The target was the probable Fe(2+)-trafficking protein from the Bacteroidota/Chlorobiota group.

Target sequence: MSERLVNCVRLKAELPGLDTPPLPNELGQRIFENVSKEAWAEFLEHFKMVINEYRLDLTSPMADQVFEQKAEEFFFSDNYRMPEGYVPEKP

Starting nanobody, numbered sequentially along the chain: QVQLQESGGGLVQPGGSLRLSCAASGGSFDDYLLSWVRQAPGEGREWVSSIFKEETFAFYADSVKGRFTIARDNVKNTLYLLMDSLKSDDTAVYYCAKREYSKDGRAYTHWGQGTQVTVSS

Predicted starting complex, target first:
């Protein structure tokens, strides 16, 4: 299998993508299309800290929800550079 | 339908070691998350460790970190838990678990039958 390249939203480069979507849902498809293997590994390393902080049981439905929430924040949060017409929030 | 079968449990003295195995049949271990969970008598379930297929990242509960090692062999469809420096608090039935998605996209956990680990002097 040849290596599939994606335009990685996190690392801002064309890089090898995942072999399959990491989740069977819309978020998983979005990650598959926009996140490199390297960026995915960075997220998983970050998630180790989340597990310890939240004392997550990775077999539980709550862990699924936290995983998806943290993945969406890590890769697709609204803190990317200004959308058109950006007005800074007051302090 | 996937069947999970644990083995390798037994009686061991404190400070000893065991290796647990979990074999899958009727399916494969190509799901994204495999786990070990334990349950002592009269207590709730306690998550022990998980490992992702594609990244080989391992995650551990604080209670076992540095003493237990999770590993997987995708060729043999086998999940392992290497347990060192065992303590009486580790006495429990150990289950392997496979996180699967149903055809409607909902996730569920498929459990093995368990293997008993007893740590006593």
């Amino acid at each position: 299998m040849s290596e599939r390249l994606v335009n990685c939203v996190r690392l801002k480069a064309e890089l090898p993508g995942l072999d399959t979507p990491p989740l069977p849902n819309e978020l998983g498809q979005r990650i598959f299309e926009n996140v490199s293997k390297e960026a995915w590994a960075e997220f998983l390393e970050h998630f180790k800290m989340v597990i310890n902080e939240y004392r997550l049981d990775l077999t539980s439905p709550m862990a699924d929800q936290v995983f998806e929430q943290k993945a969406e924040e890590f890769f697709f949060s609204d803190n990317y550079r200004m959308p058109e017409g950006y007005v800074p929030e007051k302090p | 339908q996937v069947q999970l079968q644990e083995s390798g449990g037994g009686l061991v003295q404190p400070g000893g070691s065991l290796r647990l195995s979990c074999a899958a049949s009727g399916g494969s271990f190509d799901d994204y998350l495999l786990s070990w969970v334990r349950q002592a008598p009269g207590e709730g379930r306690e998550w022990v460790s998980s490992i992702f297929k594609e990244e080989t990242f391992a995650f551990y509960a604080d209670s076992v970190k540095g003493r237990f090692t999770i590993a997987r062999d995708n060729v043999k469809n086998t999940l392992y838990l290497l347990m060192d420096s065992l303590k009486s608090d580790d006495t429990a039935v150990y289950y392997c678990a496979k996180r699967e998605y149903s055809k409607d996209g909902r996730a569920y956990t498929h459990w093995g039958q368990g293997t008993q680990v007893t740590v006593s002097s």

All structures and binding changes described here were predicted by computation, and none was measured.

The first variant combined L33→T in CDR1 with Y101→T in CDR3, replacing side chains that rested on target L58 and P24, respectively. As modeled, the pair appeared to impair binding severely. No reliable pose emerged. Threonine was probably too short and polar to cover these nonpolar spots, though neither substitution could be blamed alone.

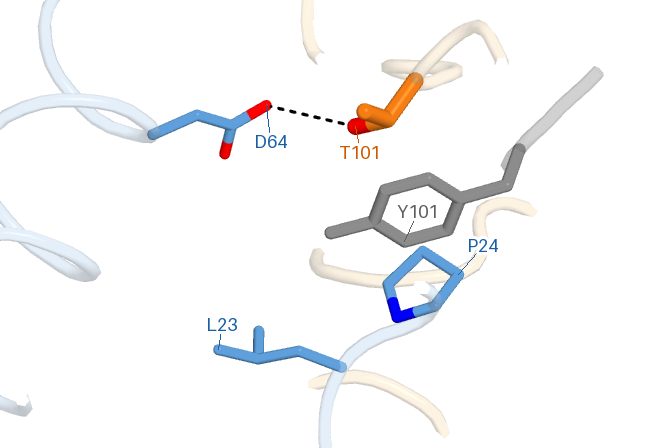
Y101→T near target L23, P24 and D64, with the old side chain gray, the new one orange and target residues blue. Each close-up shows one of several predicted models, with close polar atoms joined by dashes; the text counts only contacts that most of the models share.

S50→G removed a small CDR2 side chain that touched target L58. The predicted outcome was a complex of about the same stability, so the starting design remained the baseline. Glycine made no lasting contact, suggesting that the serine had contributed little.

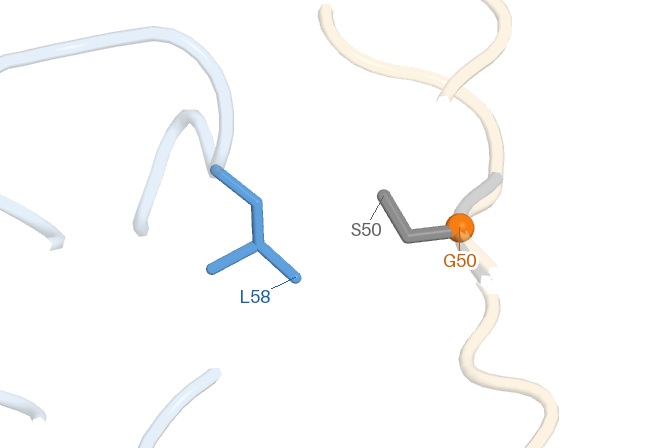
S50→G beside target L58.

Next came L33→S with R99→S. The leucine had lain against target L58, while the CDR3 arginine had hydrogen-bonded to the backbone of target T59 and formed a salt bridge with D64. This variant was expected to fall far short of the baseline in binding. It could not be placed with confidence, plausibly because serines could replace neither the hydrophobic surface nor the positive charge.

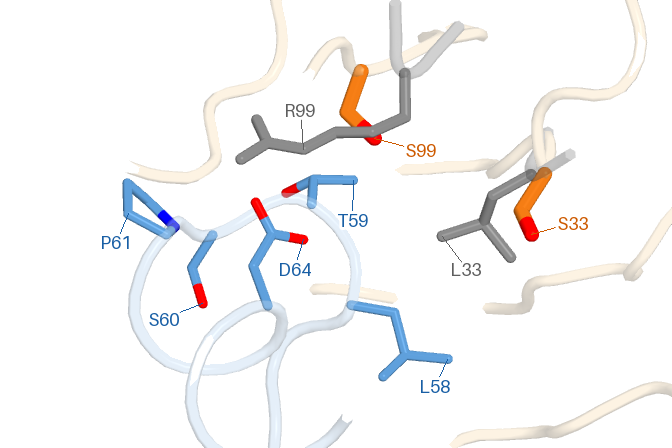
R99→S and L33→S laid onto the earlier design's pose, near target L58, T59 and D64.

Y32→L and F57→V exchanged two aromatics for aliphatic residues. The CDR1 tyrosine had contacted target L23, and the CDR2 phenylalanine target A41 and L44. In the model, the pair seemed unfavorable to binding. The pose was uncertain, but hydrophobicity alone may not have made up for a broad ring at one or both sites.

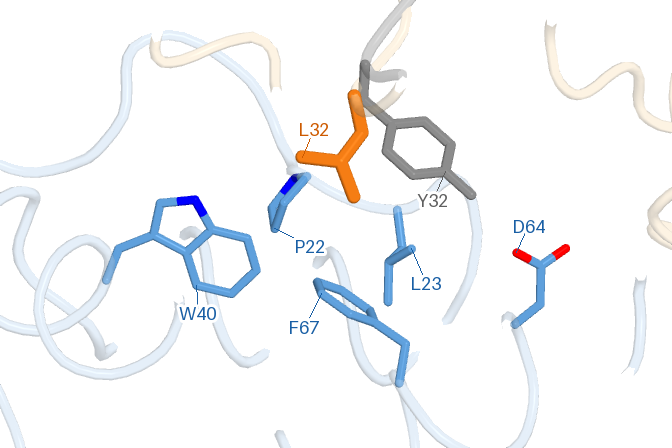
Y32→L with target P22, L23, W40 and F67.

F57→N by itself put a small amide where the ring had met target A41 and L44. The computed effect on binding was unfavorable. No dependable pose was found, but this single substitution suggested that the target helix there preferred a large nonpolar partner.

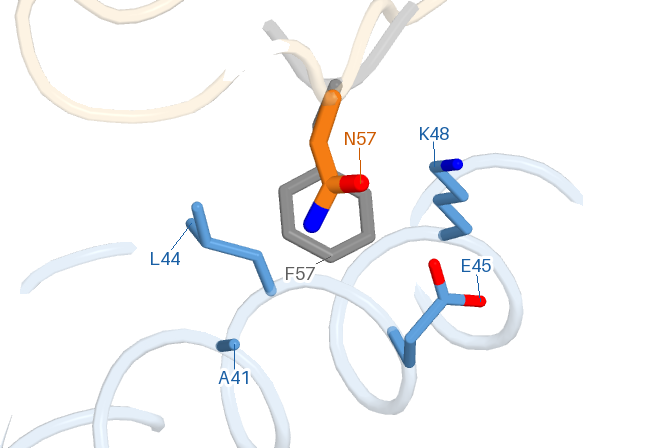
F57→N alongside target A41, L44, E45 and K48.

Y101→W enlarged the ring that lay on target P24. With it in place, the nanobody became a weaker predicted binder. Its placement was unresolved. Being aromatic was evidently not enough, and the size of tyrosine or its hydroxyl may have mattered.

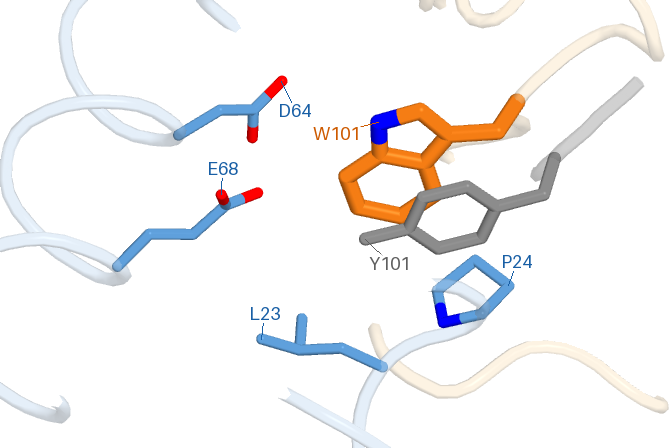
Y101→W near target L23, P24, D64 and E68.

In CDR2, E54→P came with T56→D. The glutamate had only grazed target L18, and the threonine had no consistent partner. Modeled together, they appeared to enhance binding, and both entered the baseline. Binder P54 settled against target P22, while binder D56 made no stable contact and F57 lost its contact with target A41. Proline may have helped by offering a nonpolar ring and stiffening the loop, although its share was not isolated.

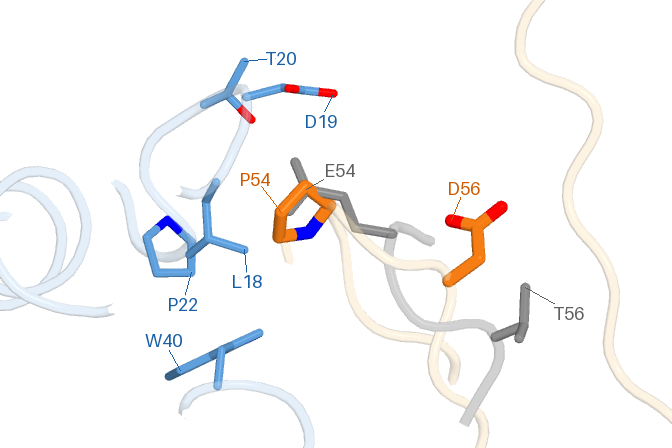
E54→P and T56→D with target L18, D19, T20, P22 and W40.

Y32→A and Y101→R replaced two tyrosines on the same target loop, the first now spanning P22, L23 and P24 and the second touching P24. The result was a strongly destabilized complex in the prediction. No convincing pose remained. Aromatic faces pack well against prolines, and a methyl group and a flexible cation were presumably poor replacements.

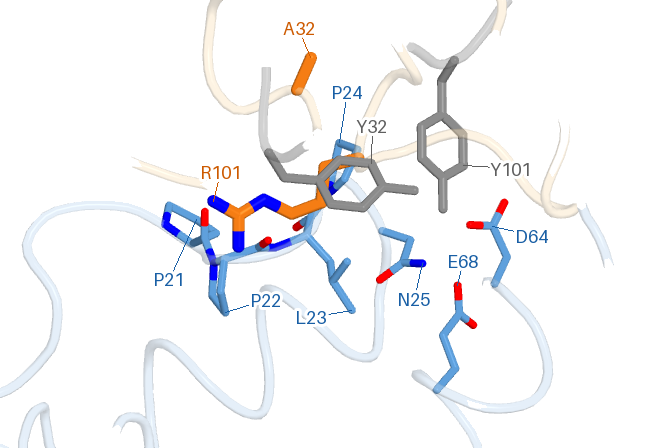
Y101→R and Y32→A superimposed on the earlier design's pose, near target P22, L23, P24 and D64.

D31→G removed a CDR1 carboxylate that had no regular contact with the target. The variant was expected to bind about as well as the baseline and was not kept. Glycine found no partner either. Elsewhere, binder F52 reached target W40 and binder Y101 hydrogen-bonded to target E68, while binder Y32 left target P24, shifts that may have offset one another.

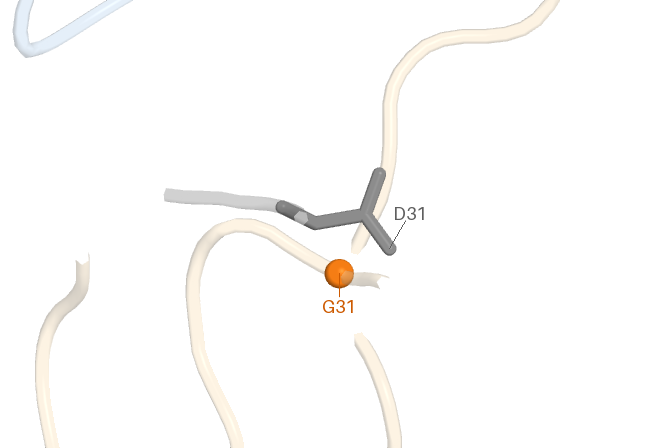
D31→G, with no target residue close enough to draw.

P54→Q was paired with K103→G. The proline had sat on target P22, whereas the CDR3 lysine had no steady partner. The pair seemed inconsequential for predicted binding, and the baseline stood. Binder Q54 contacted target L18, P22 and W40 and hydrogen-bonded to T20, including its backbone. Binder G103 stayed unengaged, and F52 picked up target L44. The added contacts brought no clear gain, perhaps because ordering and desolvating a glutamine has a cost.

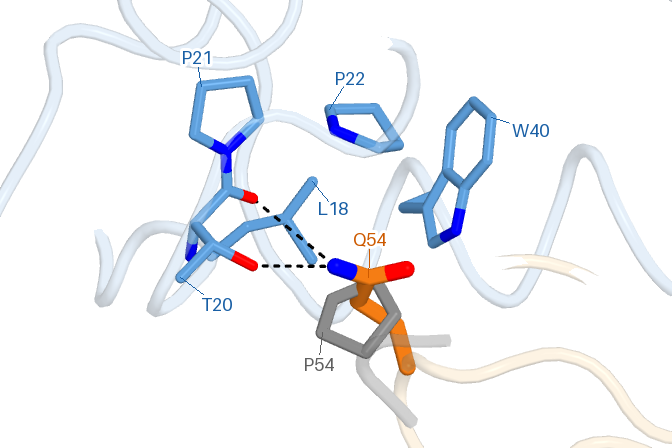
P54→Q among target L18, T20, P21, P22 and W40.

F59→L and Y101→Q followed. The CDR2 phenylalanine had nestled among target L44, F47, K48, I51 and L58, and the tyrosine against target P24. The calculated effect on binding was strongly unfavorable. Binder L59 retained only target K48, while binder Q101 still reached P24. Binder W47, S50 and F57 lost target D57, L58 and K48, respectively, although binder F52 gained target L44. An underfilled hydrophobic patch was a likely cause, but the glutamine could have contributed.

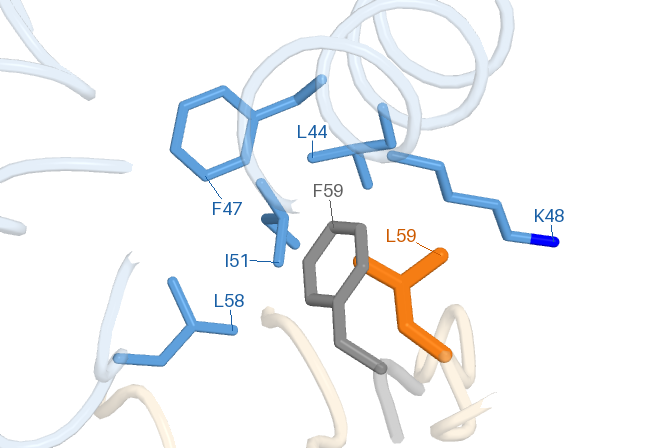
F59→L facing target L44, F47, K48, I51 and L58.

S35→Q and P54→T altered a serine that just brushed target T59 and the proline on target P22. Once both were introduced, the nanobody was predicted to bind much more weakly. There was no trustworthy pose to explain this. Glutamine might have crowded a tight site, or threonine might have changed the shape of CDR2.

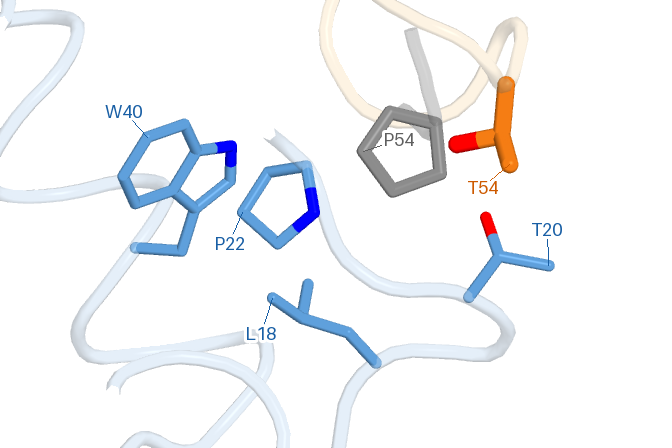
P54→T near target L18, T20, P22 and W40.

F52→M and E55→D both lay in CDR2, where the phenylalanine had met target F67 and the glutamate had skimmed target L18, K37 and W40. The modeled pair appeared to strengthen binding and was carried into the baseline. Binder M52 kept the contact with target F67, and binder D55 had no persistent partner. The contacts did not explain the gain, though a flexible methionine may have fitted more comfortably.

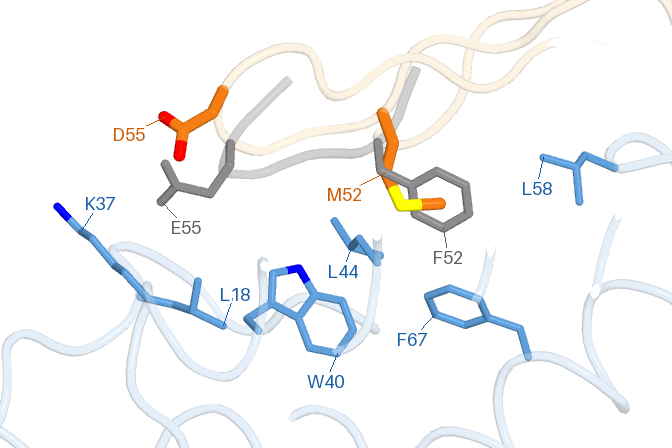
F52→M and E55→D with target L18, K37, W40 and F67.

R99→K kept the positive charge of a residue that had bonded to the backbone of target T59 and paired with D64. The computed outcome was a more stable complex, and lysine joined the baseline. It gave up the backbone hydrogen bond but preserved the salt bridge and packed against target D64. The fit of the charge pair seemed to matter more than the extra bond.

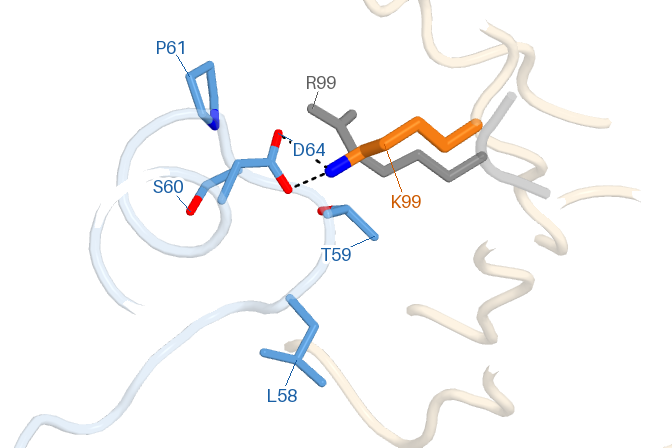
R99→K beside target T59, S60, P61 and D64.

Y32→W was combined with F57→V. The tyrosine had covered target P22, L23 and P24, and the phenylalanine by now lay along target L44, E45 and K48. Given these substitutions, binding was expected to fall below the baseline. Binder W32 lost target L23, binder V57 reached only target L44, and binder P54 came off target P22. Valine was probably too short to span the helix, consistent with its earlier appearance, but both times position 32 had changed too.

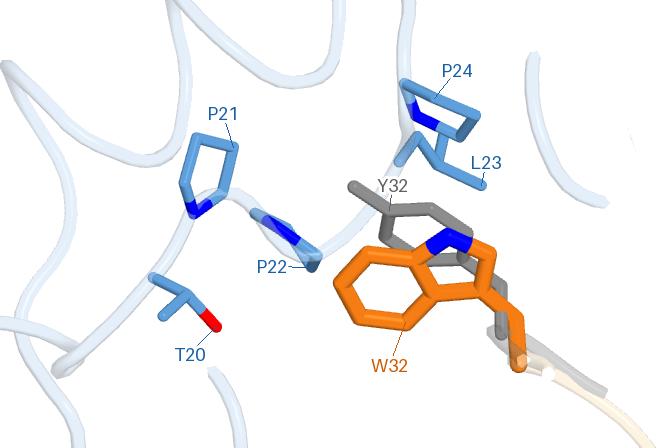
Y32→W against the target loop from T20 to P24.

P54→E and K99→R restored two starting residues, replacing the proline on target P22 and the lysine paired with target D64. Placed in the baseline, they seemed highly unfavorable to modeled binding. Binder E54 traded the proline contact for a hydrogen bond to target T20, while binder R99 held on to target D64 and regained the T59 backbone. In line with the earlier variants, added hydrogen bonds apparently could not compensate for a poorer fit.

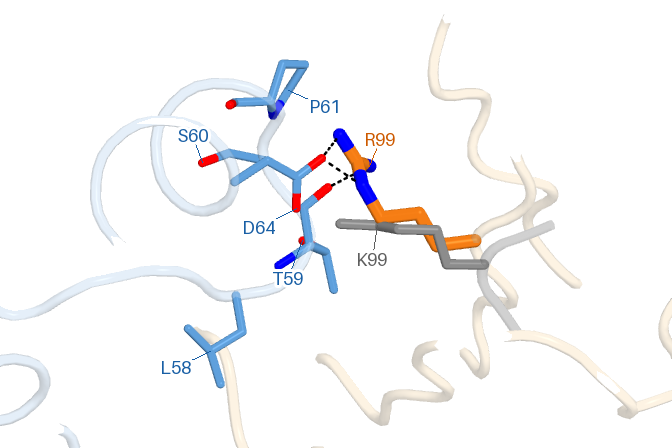
K99→R near target T59, S60, P61 and D64.

S35→G and S50→E changed two serines, one at the fringe of target T59 and the other against target L58. The predicted effect on binding was very unfavorable, and neither was kept. The complex had no well-defined pose. Since glycine had been tolerated at binder position 50, forcing a larger, charged group against leucine was a plausible cause, though glycine at 35 might also have loosened the fold.

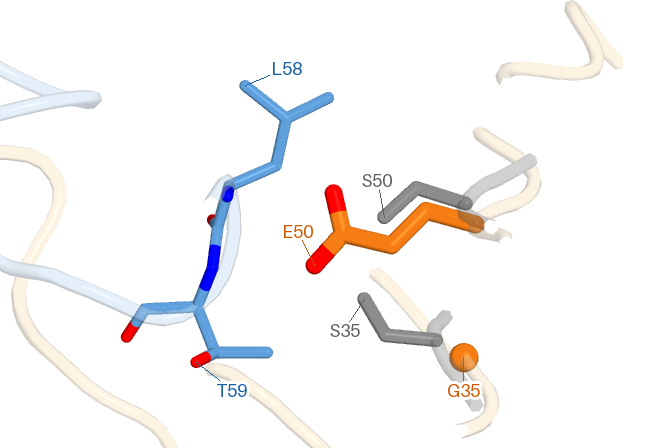
S50→E and S35→G overlaid on the earlier design's pose, beside target L58 and T59.

The best design carried F52→M, E54→P, E55→D, T56→D and R99→K. It was predicted to bind far better than the starting nanobody, with moderate confidence in the modeled interface.

Final sequence: QVQLQESGGGLVQPGGSLRLSCAASGGSFDDYLLSWVRQAPGEGREWVSSIMKPDDFAFYADSVKGRFTIARDNVKNTLYLLMDSLKSDDTAVYYCAKKEYSKDGRAYTHWGQGTQVTVSS

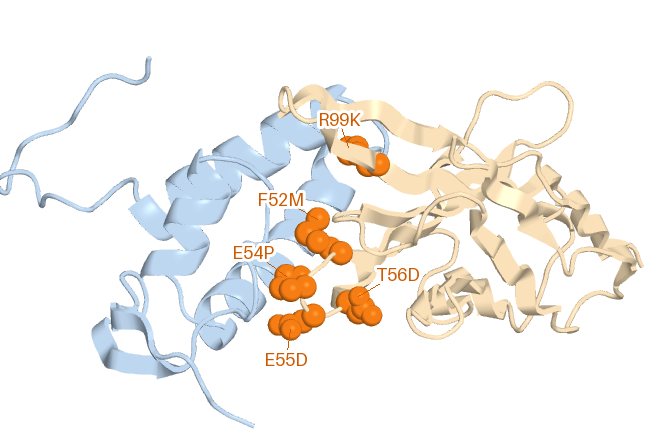
The whole final complex, with the target pale blue, the binder pale orange and side chains that differ from the start as orange spheres.

Overall, the predictions favored broad nonpolar coverage with a well-placed charge. Binder F59 and F57 laid rings along the target helix around L44 and K48, while binder L33, W47, F59 and a small residue at 50 surrounded target L58. Binder Y32, Y101 and P54 matched the target's P22 to P24 loop, although a variant with glutamine at 54 did about as well. Methionine at binder position 52 suited target F67, and lysine was preferred to arginine at 99, opposite target D64. Of the retained substitutions, only that lysine was tested alone, and binder D55 ended up near the like charge of target D19, a possible liability.

The predictions went against variants that shrank the rings at binder positions 57 or 59, replaced Y32 or Y101 even with tryptophan, put small polar residues at 33 or 99, or brought long polar side chains to 35 or 50. Most of that evidence came from paired substitutions, but it pointed toward preserving close packing and the salt bridge ahead of adding hydrogen bonds.